# Binding the ParB/Sulfiredoxin domain-containing protein from Parcubacteria group

Target: MPLDLSQFELVKPLTWEEVFEIWQSNEINEVHWEKYWKEKRFNSWYEWRKKYIEPIAALDKQWKLVKVVEPLKSVPNFHGGPYTGWDKNFYEGRDLPTFAEMKENPTAAGYLKNLPPETTILAWNTEIGVIVIEGMHRCAAITKASKDGVDLKFELYVAIADCSRSEIPDFREKK

Starting binder, a 72-residue minibinder: PSKKDLAEAYRLMNEFAAKNEVTGYELFSLANEAERMSDKEFRALKKLLKKARTDPKARKEVARRFRKAAEN

Backbone model:
Amino acid sequence: MPLDLSQFELVKPLTWEEVFEIWQSNEINEVHWEKYWKEKRFNSWYEWRKKYIEPIAALDKQWKLVKVVEPLKSVPNFHGGPYTGWDKNFYEGRDLPTFAEMKENPTAAGYLKNLPPETTILAWNTEIGVIVIEGMHRCAAITKASKDGVDLKFELYVAIADCSRSEIPDFREKK
Amino acid sequence: PSKKDLAEAYRLMNEFAAKNEVTGYELFSLANEAERMSDKEFRALKKLLKKARTDPKARKEVARRFRKAAEN
Repeated sequence: MPLDLSQFELVKPLTWEEVFEIWQSNEINEVHWEKYWKEKRFNSWYEWRKKYIEPIAALDKQWKLVKVVEPLKSVPNFHGGPYTGWDKNFYEGRDLPTFAEMKENPTAAGYLKNLPPETTILAWNTEIGVIVIEGMHRCAAITKASKDGVDLKFELYVAIADCSRSEIPDFREKK
Repeated sequence: PSKKDLAEAYRLMNEFAAKNEVTGYELFSLANEAERMSDKEFRALKKLLKKARTDPKARKEVARRFRKAAEN
């Protein structure tokens, strides 16, 4: 891989406020998440998500918007984030496997039919590769399409920041 | 440097990377360095990126700058 062309095209730098707005817009309109945080009796999307948002904001990283040159080629090599539900159900004891390596999430497969022509996810750029912050189901869906040989017409952007693997907040519950 | 100036430099970096072998790590490393540059250093980098379109010596120097940034 050392001779590979870059998998990203740089678009523009992002402030944290812009990254937050991308995250909010991705999830505030998702019926699945709205139902979930209302059932858990949170007062807003932000109150539900602040335990993830605030530690990431506190790192004060240099964020950029990038475009993924070949999403069906690149996304299967992105790594799943450190989330308890994904770790428990799909990582099978691996530490942050790629989407290609992890067990198929049958809920994620349904996202394929609703994938918009342009979508933006959030991720870390680390020494082990790209680790997804937000967009796990979309990445799983894109990976399934890639494995099945389905040609999808869409554009993928990533709000991304360089971060060492060891600096990444680990949201997995270890009790 | 301003967000507008950085976006222009990013476009020039993409252009170079489309025609030359640049790793993703090298691309991000130089982009991060550009955000931290003094105005003088940034203007020099942008001028070099533009020169690399037509000048083989400038192309070699841009390639070296990508490699050096990645060693950071």

The structures and binding effects described here are computed predictions, not laboratory measurements.

## The middle and start of helix 2

What happens when N32T is made in the starting design, the first baseline? Binder N32 sits in helix 2, where its backbone hydrogen-bonds to target Q62 and its side chain to target K64 and D162.

The substitution is predicted to diminish binding severely, so N32 stays. The model no longer settles on a reliable placement for the binder. Threonine is shorter and lacks asparagine's amide group, so it probably cannot replace both side-chain hydrogen bonds.

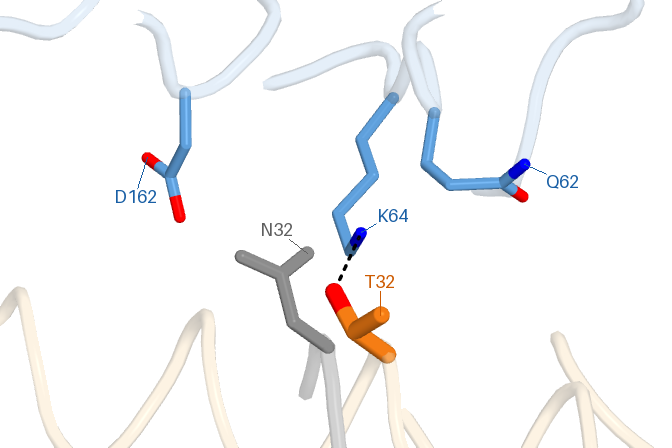
Close-up of N32T with target Q62, K64 and D162; the old side chain is gray, the new one orange and the target's residues blue. Only one of the repeated predictions is pictured each time, with dashes for its possible hydrogen bonds; the description keeps to bonds found in a majority of the models.

How does the baseline respond to Y25F and F28I together? Both positions are in helix 2. Binder Y25 has no lasting contact with the target, while F28 packs against target F8, V66, N125, I160 and D162.

Predicted affinity increases, and both substitutions enter the baseline. The binder shifts: F25 now packs against target N125, T126 and E127, and I28 keeps all of F28's contacts except D162. Nearby, T23 reaches target L5 and G24 forms a backbone-to-backbone hydrogen bond with target S6, although K3 loses its salt bridge with target E18. Losing tyrosine's polar hydroxyl may help F25 pack, but the pair shares the credit.

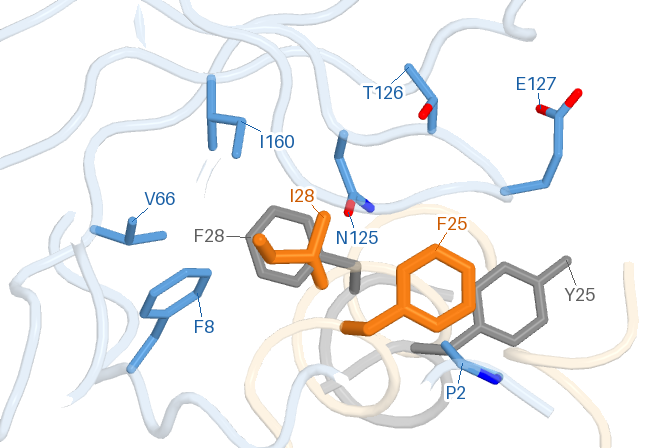
Close-up of Y25F and F28I with target P2, F8, V66, N125, T126, E127 and I160.

Can the first residue of helix 2 be proline? G24P replaces the glycine whose backbone hydrogen-bonds with the backbone of target S6.

Predicted affinity drops sharply, and G24 is kept. P24 packs against target F8, but the S6 hydrogen bond is gone, as are contacts from T23 to L5, F25 to E127 and L27 to E9. Proline has less capacity for backbone hydrogen bonding, which may explain much of the loss.

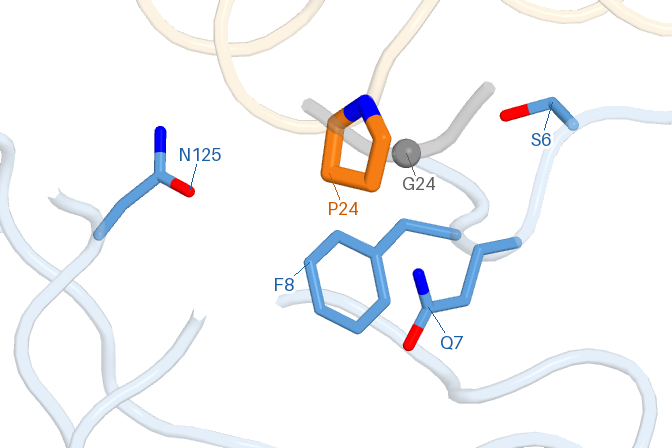
Close-up of G24P with target S6, Q7, F8 and N125.

## Helix 1, the connecting loop and target K64

What if an acid replaces the aromatic residue in helix 1? The substitution is Y10D, and binder Y10 packs against target L10, V11, K12 and P13.

Binding is predicted to fall steeply, leaving the baseline unchanged. No dependable arrangement of the complex emerges. Aspartate is small and charged, so it likely makes a poor substitute for a broad aromatic ring beside leucine, valine and proline.

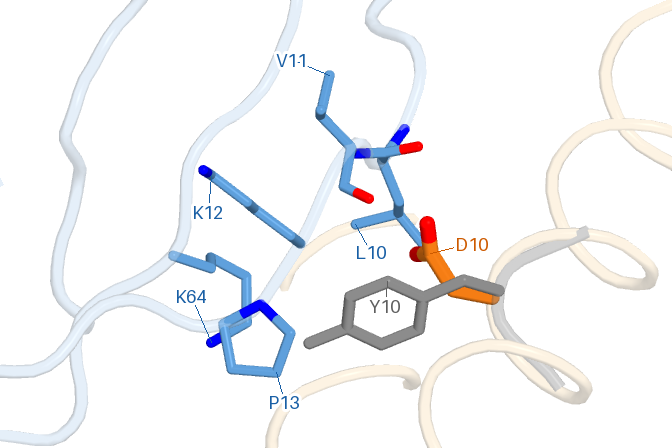
Close-up of Y10D, laid onto the earlier design's pose, with target L10, V11, K12, P13 and K64.

Does a longer, charged side chain suit the end of the loop between the helices? T23E tests this where binder T23 packs against target L5.

The round is predicted to diminish binding, though not drastically, and T23 remains. E23 packs against target L3 instead of L5. Elsewhere, E35 gains packing on target P13 while L27 loses E9. A charged side chain may simply be less at home beside these leucines.

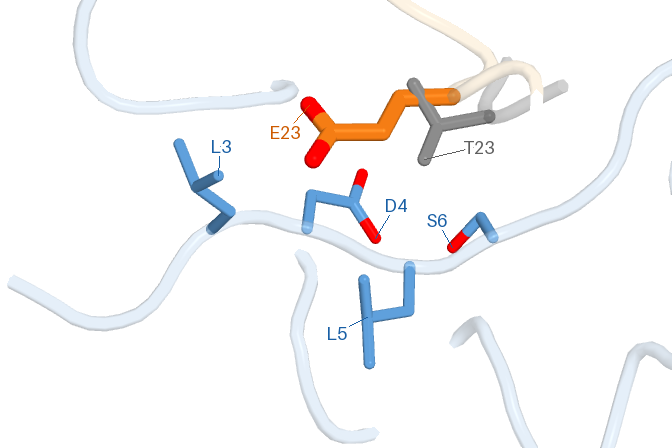
Close-up of T23E with target L3, D4, L5 and S6.

What does reversing a charge in helix 2 do? E35R replaces a glutamate that forms a salt bridge with target K64.

A large loss of affinity is predicted, and E35 is retained. The variant's placement on the target becomes unreliable. Arginine and lysine are both positively charged, so repulsion probably replaces attraction here.

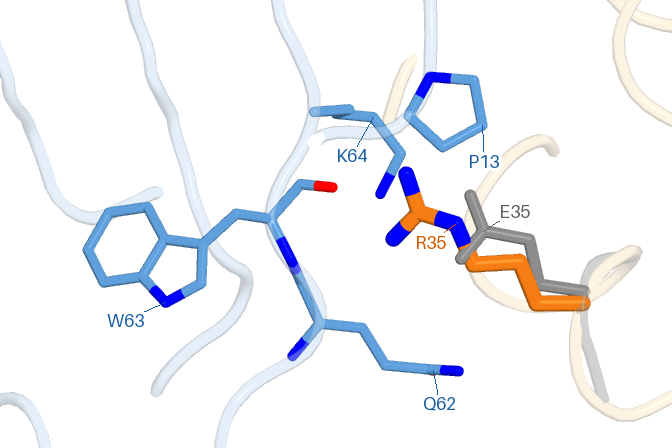
Close-up of E35R, laid onto the earlier design's pose, with target P13, Q62, W63 and K64.

How do M13P and L27T fare as a pair? In helix 1, binder M13 packs against target L10; in helix 2, L27 packs against target F8, E9 and L10.

Together they are predicted to weaken binding greatly, so neither is adopted. The model offers no trustworthy new contacts for either residue. Both changes remove a flexible or branched hydrophobic side chain near target L10, a plausible cause, but their separate effects remain unknown.

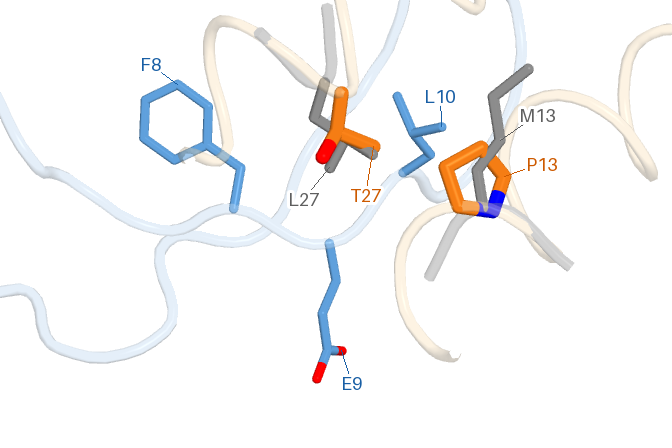
Close-up of M13P and L27T, laid onto the earlier design's pose, with target F8, E9 and L10.

Is proline acceptable within the loop? V22P changes a binder residue that makes only a slight contact with target Q7.

Predicted affinity decreases plainly, and V22 stays. P22 has no lasting contact, while T23 loses target L5 and L27 loses target E9. Proline's rigidity may disturb these neighbors, though the contacts do not establish that.

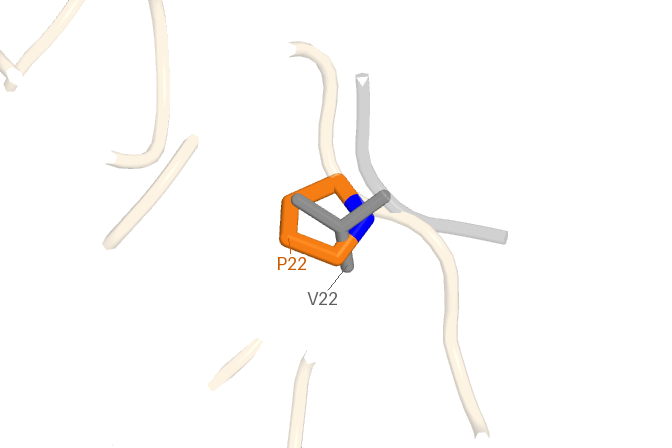
Close-up of V22P, with no target residue close enough to be drawn.

What follows from combining Y10F in helix 1 with G24E at the start of helix 2? Binder Y10 packs against target L10, V11, K12 and P13, and G24 shares a backbone-to-backbone hydrogen bond with target S6.

The combination is predicted to be heavily damaging, and the baseline holds. Its binding arrangement is too uncertain to assign new contacts. Y10F removes only a hydroxyl, whereas G24E adds bulk and charge, but the round cannot say which matters more.

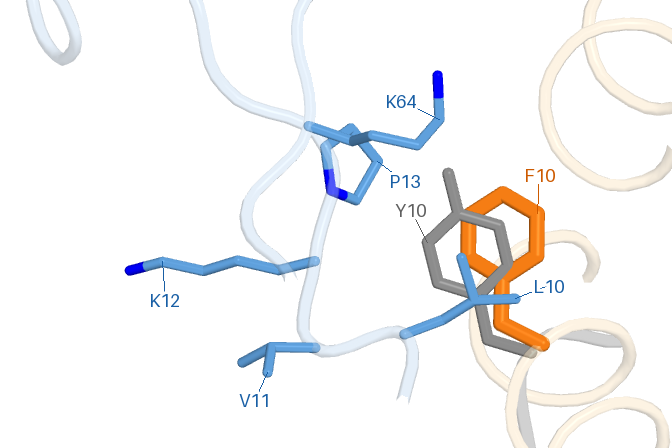
Close-up of Y10F, laid onto the earlier design's pose, with target L10, V11, K12, P13 and K64.

## Around target L10 and the connecting loop

Could an aromatic ring replace the asparagine in helix 1? N14F alters a binder residue that packs against target E9 and L10 and whose side chain hydrogen-bonds to the backbone of L10.

Binding is predicted to suffer a major loss, so N14 is kept. The variant yields no well-defined interface. Phenylalanine is bulkier and its side chain cannot form the hydrogen bond, a likely reason for the decline.

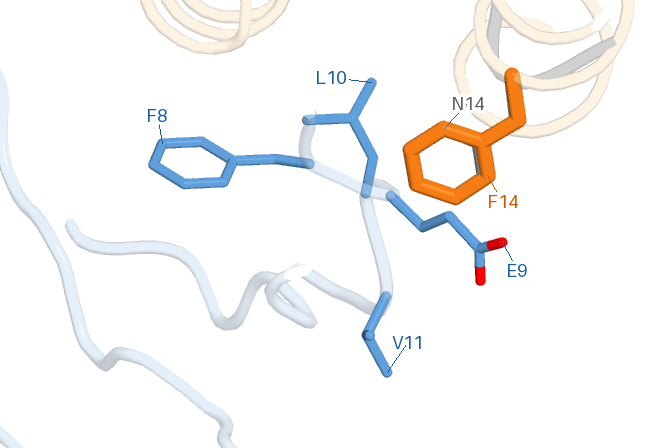
Close-up of N14F, laid onto the earlier design's pose, with target F8, E9, L10 and V11.

What happens when E21D joins T23E in the loop? Binder E21 has no lasting target contact, while T23 packs against target L5.

Predicted affinity falls by a large margin, and both original residues stay. D21 still has no steady contact, E23 comes only marginally near target D4 and S6, and L27 loses E9. T23E alone causes a smaller predicted loss, so E21D appears to add to the harm in this setting; the contacts do not show why.

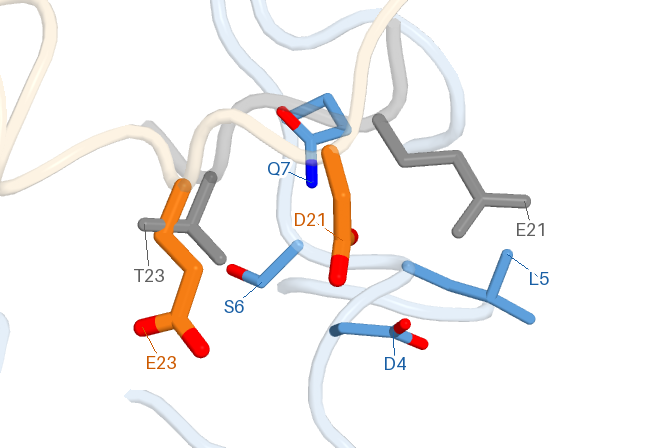
Close-up of E21D and T23E with target D4, L5, S6 and Q7.

What is the effect of two positive charges, Y10R in helix 1 and E21K in the loop? Binder Y10 packs against target L10, V11, K12 and P13; E21 has no steady target contact.

The pair is predicted to reduce binding strongly, and neither change is carried forward. The complex is not modelled with confidence. Arginine beside target K12 may introduce repulsion while giving up the aromatic ring, though E21K's share is unresolved.

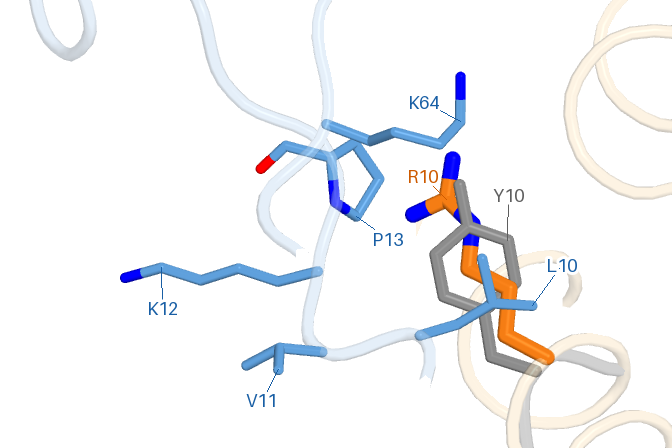
Close-up of Y10R, laid onto the earlier design's pose, with target L10, V11, K12, P13 and K64.

Do larger hydrophobic side chains work at two places in helix 2? L27F and S29L are made together. Binder L27 packs against target F8, E9 and L10, and S29 lies at the edge of contact with target N125.

A steep fall in affinity is predicted, so L27 and S29 remain. No credible set of replacement contacts appears. The added bulk may fit poorly, but the round does not separate the two positions.

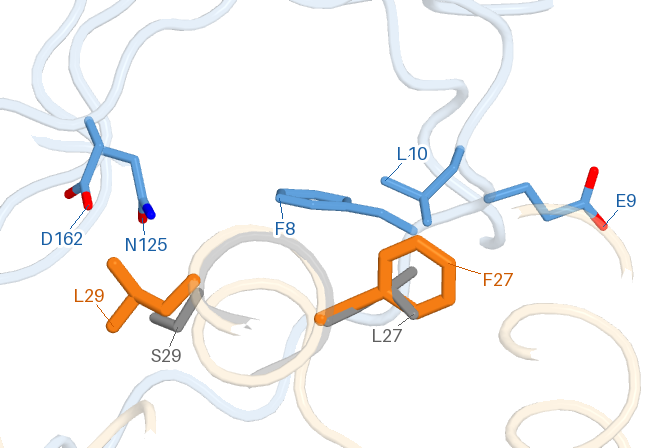
Close-up of L27F and S29L, laid onto the earlier design's pose, with target F8, E9, L10, N125 and D162.

How does N14W behave alongside L27I? Binder N14 packs against target E9 and L10 and hydrogen-bonds to L10's backbone, while L27 packs against target F8, E9 and L10.

The two are predicted to cost much of the binding, and the baseline is unchanged. Again, the binder's position cannot be modelled reliably. Tryptophan, like phenylalanine in the earlier round, is large and cannot reproduce asparagine's amide interactions; whether L27I also hurts is unclear.

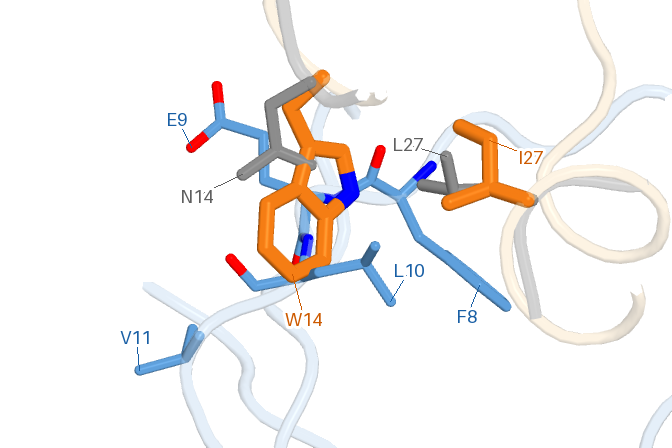
Close-up of N14W and L27I, laid onto the earlier design's pose, with target F8, E9, L10 and V11.

## Helix 2 and the start of helix 1

Can a small residue facing target K64 become acidic? A31E replaces a helix 2 alanine that packs against target L10 and K64.

The computed effect is a large decrease in affinity, and A31 stays. The model loses a clear picture of the interface. Glutamate's charge could in principle suit K64, but its size and polarity may be poorly tolerated beside L10.

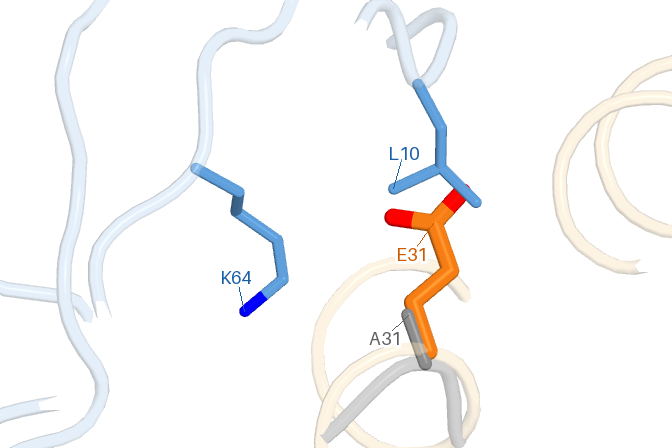
Close-up of A31E, laid onto the earlier design's pose, with target L10 and K64.

Does methionine serve as well as isoleucine in helix 2? I28M changes a binder residue that packs against target F8, V66, N125 and I160.

It is predicted to diminish binding moderately, so I28 is retained. M28 packs against target K64, I160 and D162, giving up F8, V66 and N125. K3 regains target P13 and E18, and Y10 gains K64, but T23, G24 and F25 lose their contacts with L5, S6 and N125. Methionine's longer, more flexible side chain may fill this site less well.

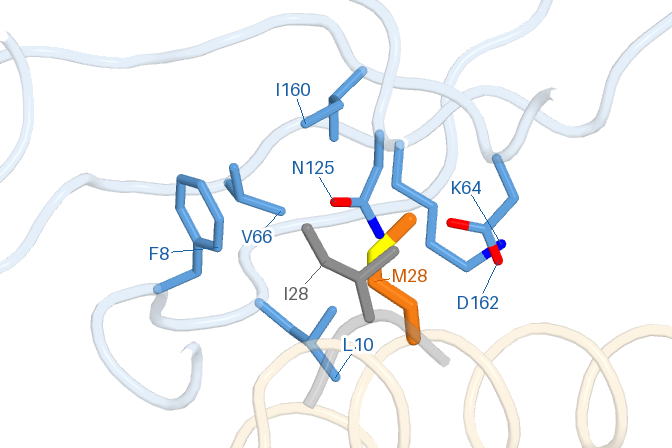
Close-up of I28M with target F8, L10, K64, V66, N125, I160 and D162.

Is the shape of E35 enough without its charge? E35Q, in helix 2, tests the binder residue that forms a salt bridge with target K64.

Predicted affinity decreases substantially, and E35 remains. The binding pose becomes indistinct. Glutamine is similar in size but neutral, so the lost charge attraction is a likely cause.

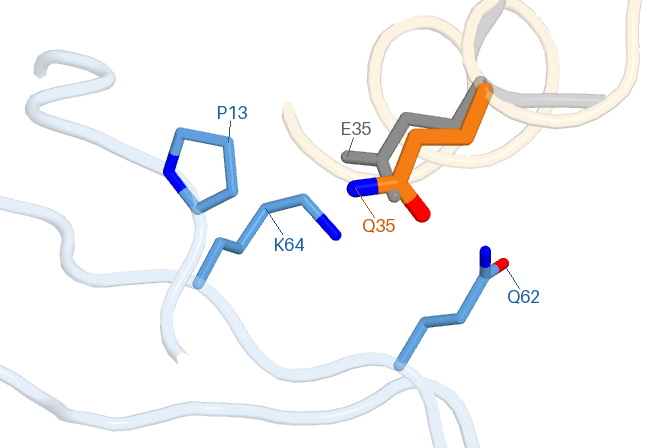
Close-up of E35Q, laid onto the earlier design's pose, with target P13, Q62 and K64.

What does extra hydrophobic bulk do near the start of helix 1? A7I replaces a binder alanine that has no steady target contact.

The substitution is predicted to boost binding, and I7 joins the baseline. It packs against target K12, while K3 packs on P13 and restores its salt bridge with E18. V22 takes up a backbone-to-backbone hydrogen bond with target S6 as G24 loses its own; T23 loses L5 and F25 loses E127. Isoleucine's larger hydrophobic surface may favor the new packing.

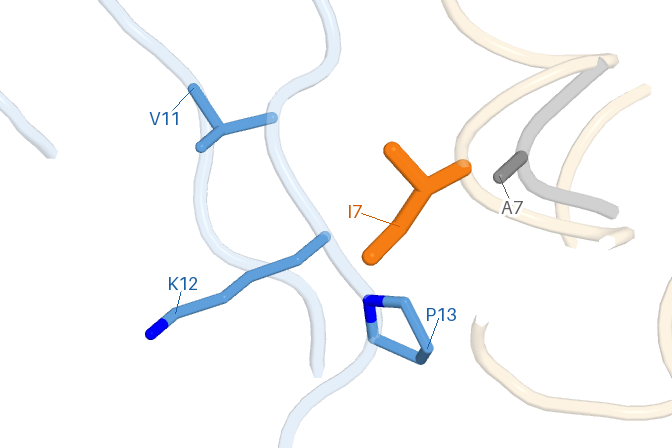
Close-up of A7I with target V11, K12 and P13.

## The complete design

The overall best design carries A7I, Y25F and F28I, and its predicted binding is far better than the starting design's.

Final binder: PSKKDLIEAYRLMNEFAAKNEVTGFELISLANEAERMSDKEFRALKKLLKKARTDPKARKEVARRFRKAAEN

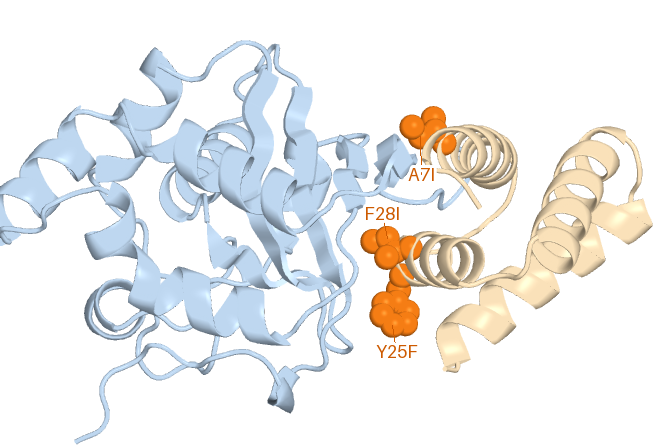
The whole final complex, with the target pale blue, the binder pale orange and the side chains that differ from the start shown as orange spheres.

## What this target wants from a binder

The predictions favor two helices that together cover target F8 through P13, with helix 2 also reaching Q62, K64, N125, I160 and D162.

On helix 1, they favor a tyrosine at position 10 and an asparagine at 14. Aspartate at 10 and phenylalanine at 14 each bring large predicted losses alone. Position 7 benefits from isoleucine. K3 and L6 supply plausible contacts with E18 and P13, but neither is tested by substitution.

On helix 2, position 35 needs a negative charge facing K64, position 32 favors asparagine over threonine, and position 31 favors small alanine over glutamate. Isoleucine is preferred to methionine at 28. F25 and I28 improve the prediction together, so their individual shares remain open.

Between the helices, avoid proline at 22 and 24 and glutamate at 23. Leucine at 27 and methionine at 13 make sensible hydrophobic contacts with L10, but their substitutions are tested only in combinations, so their individual importance is less certain.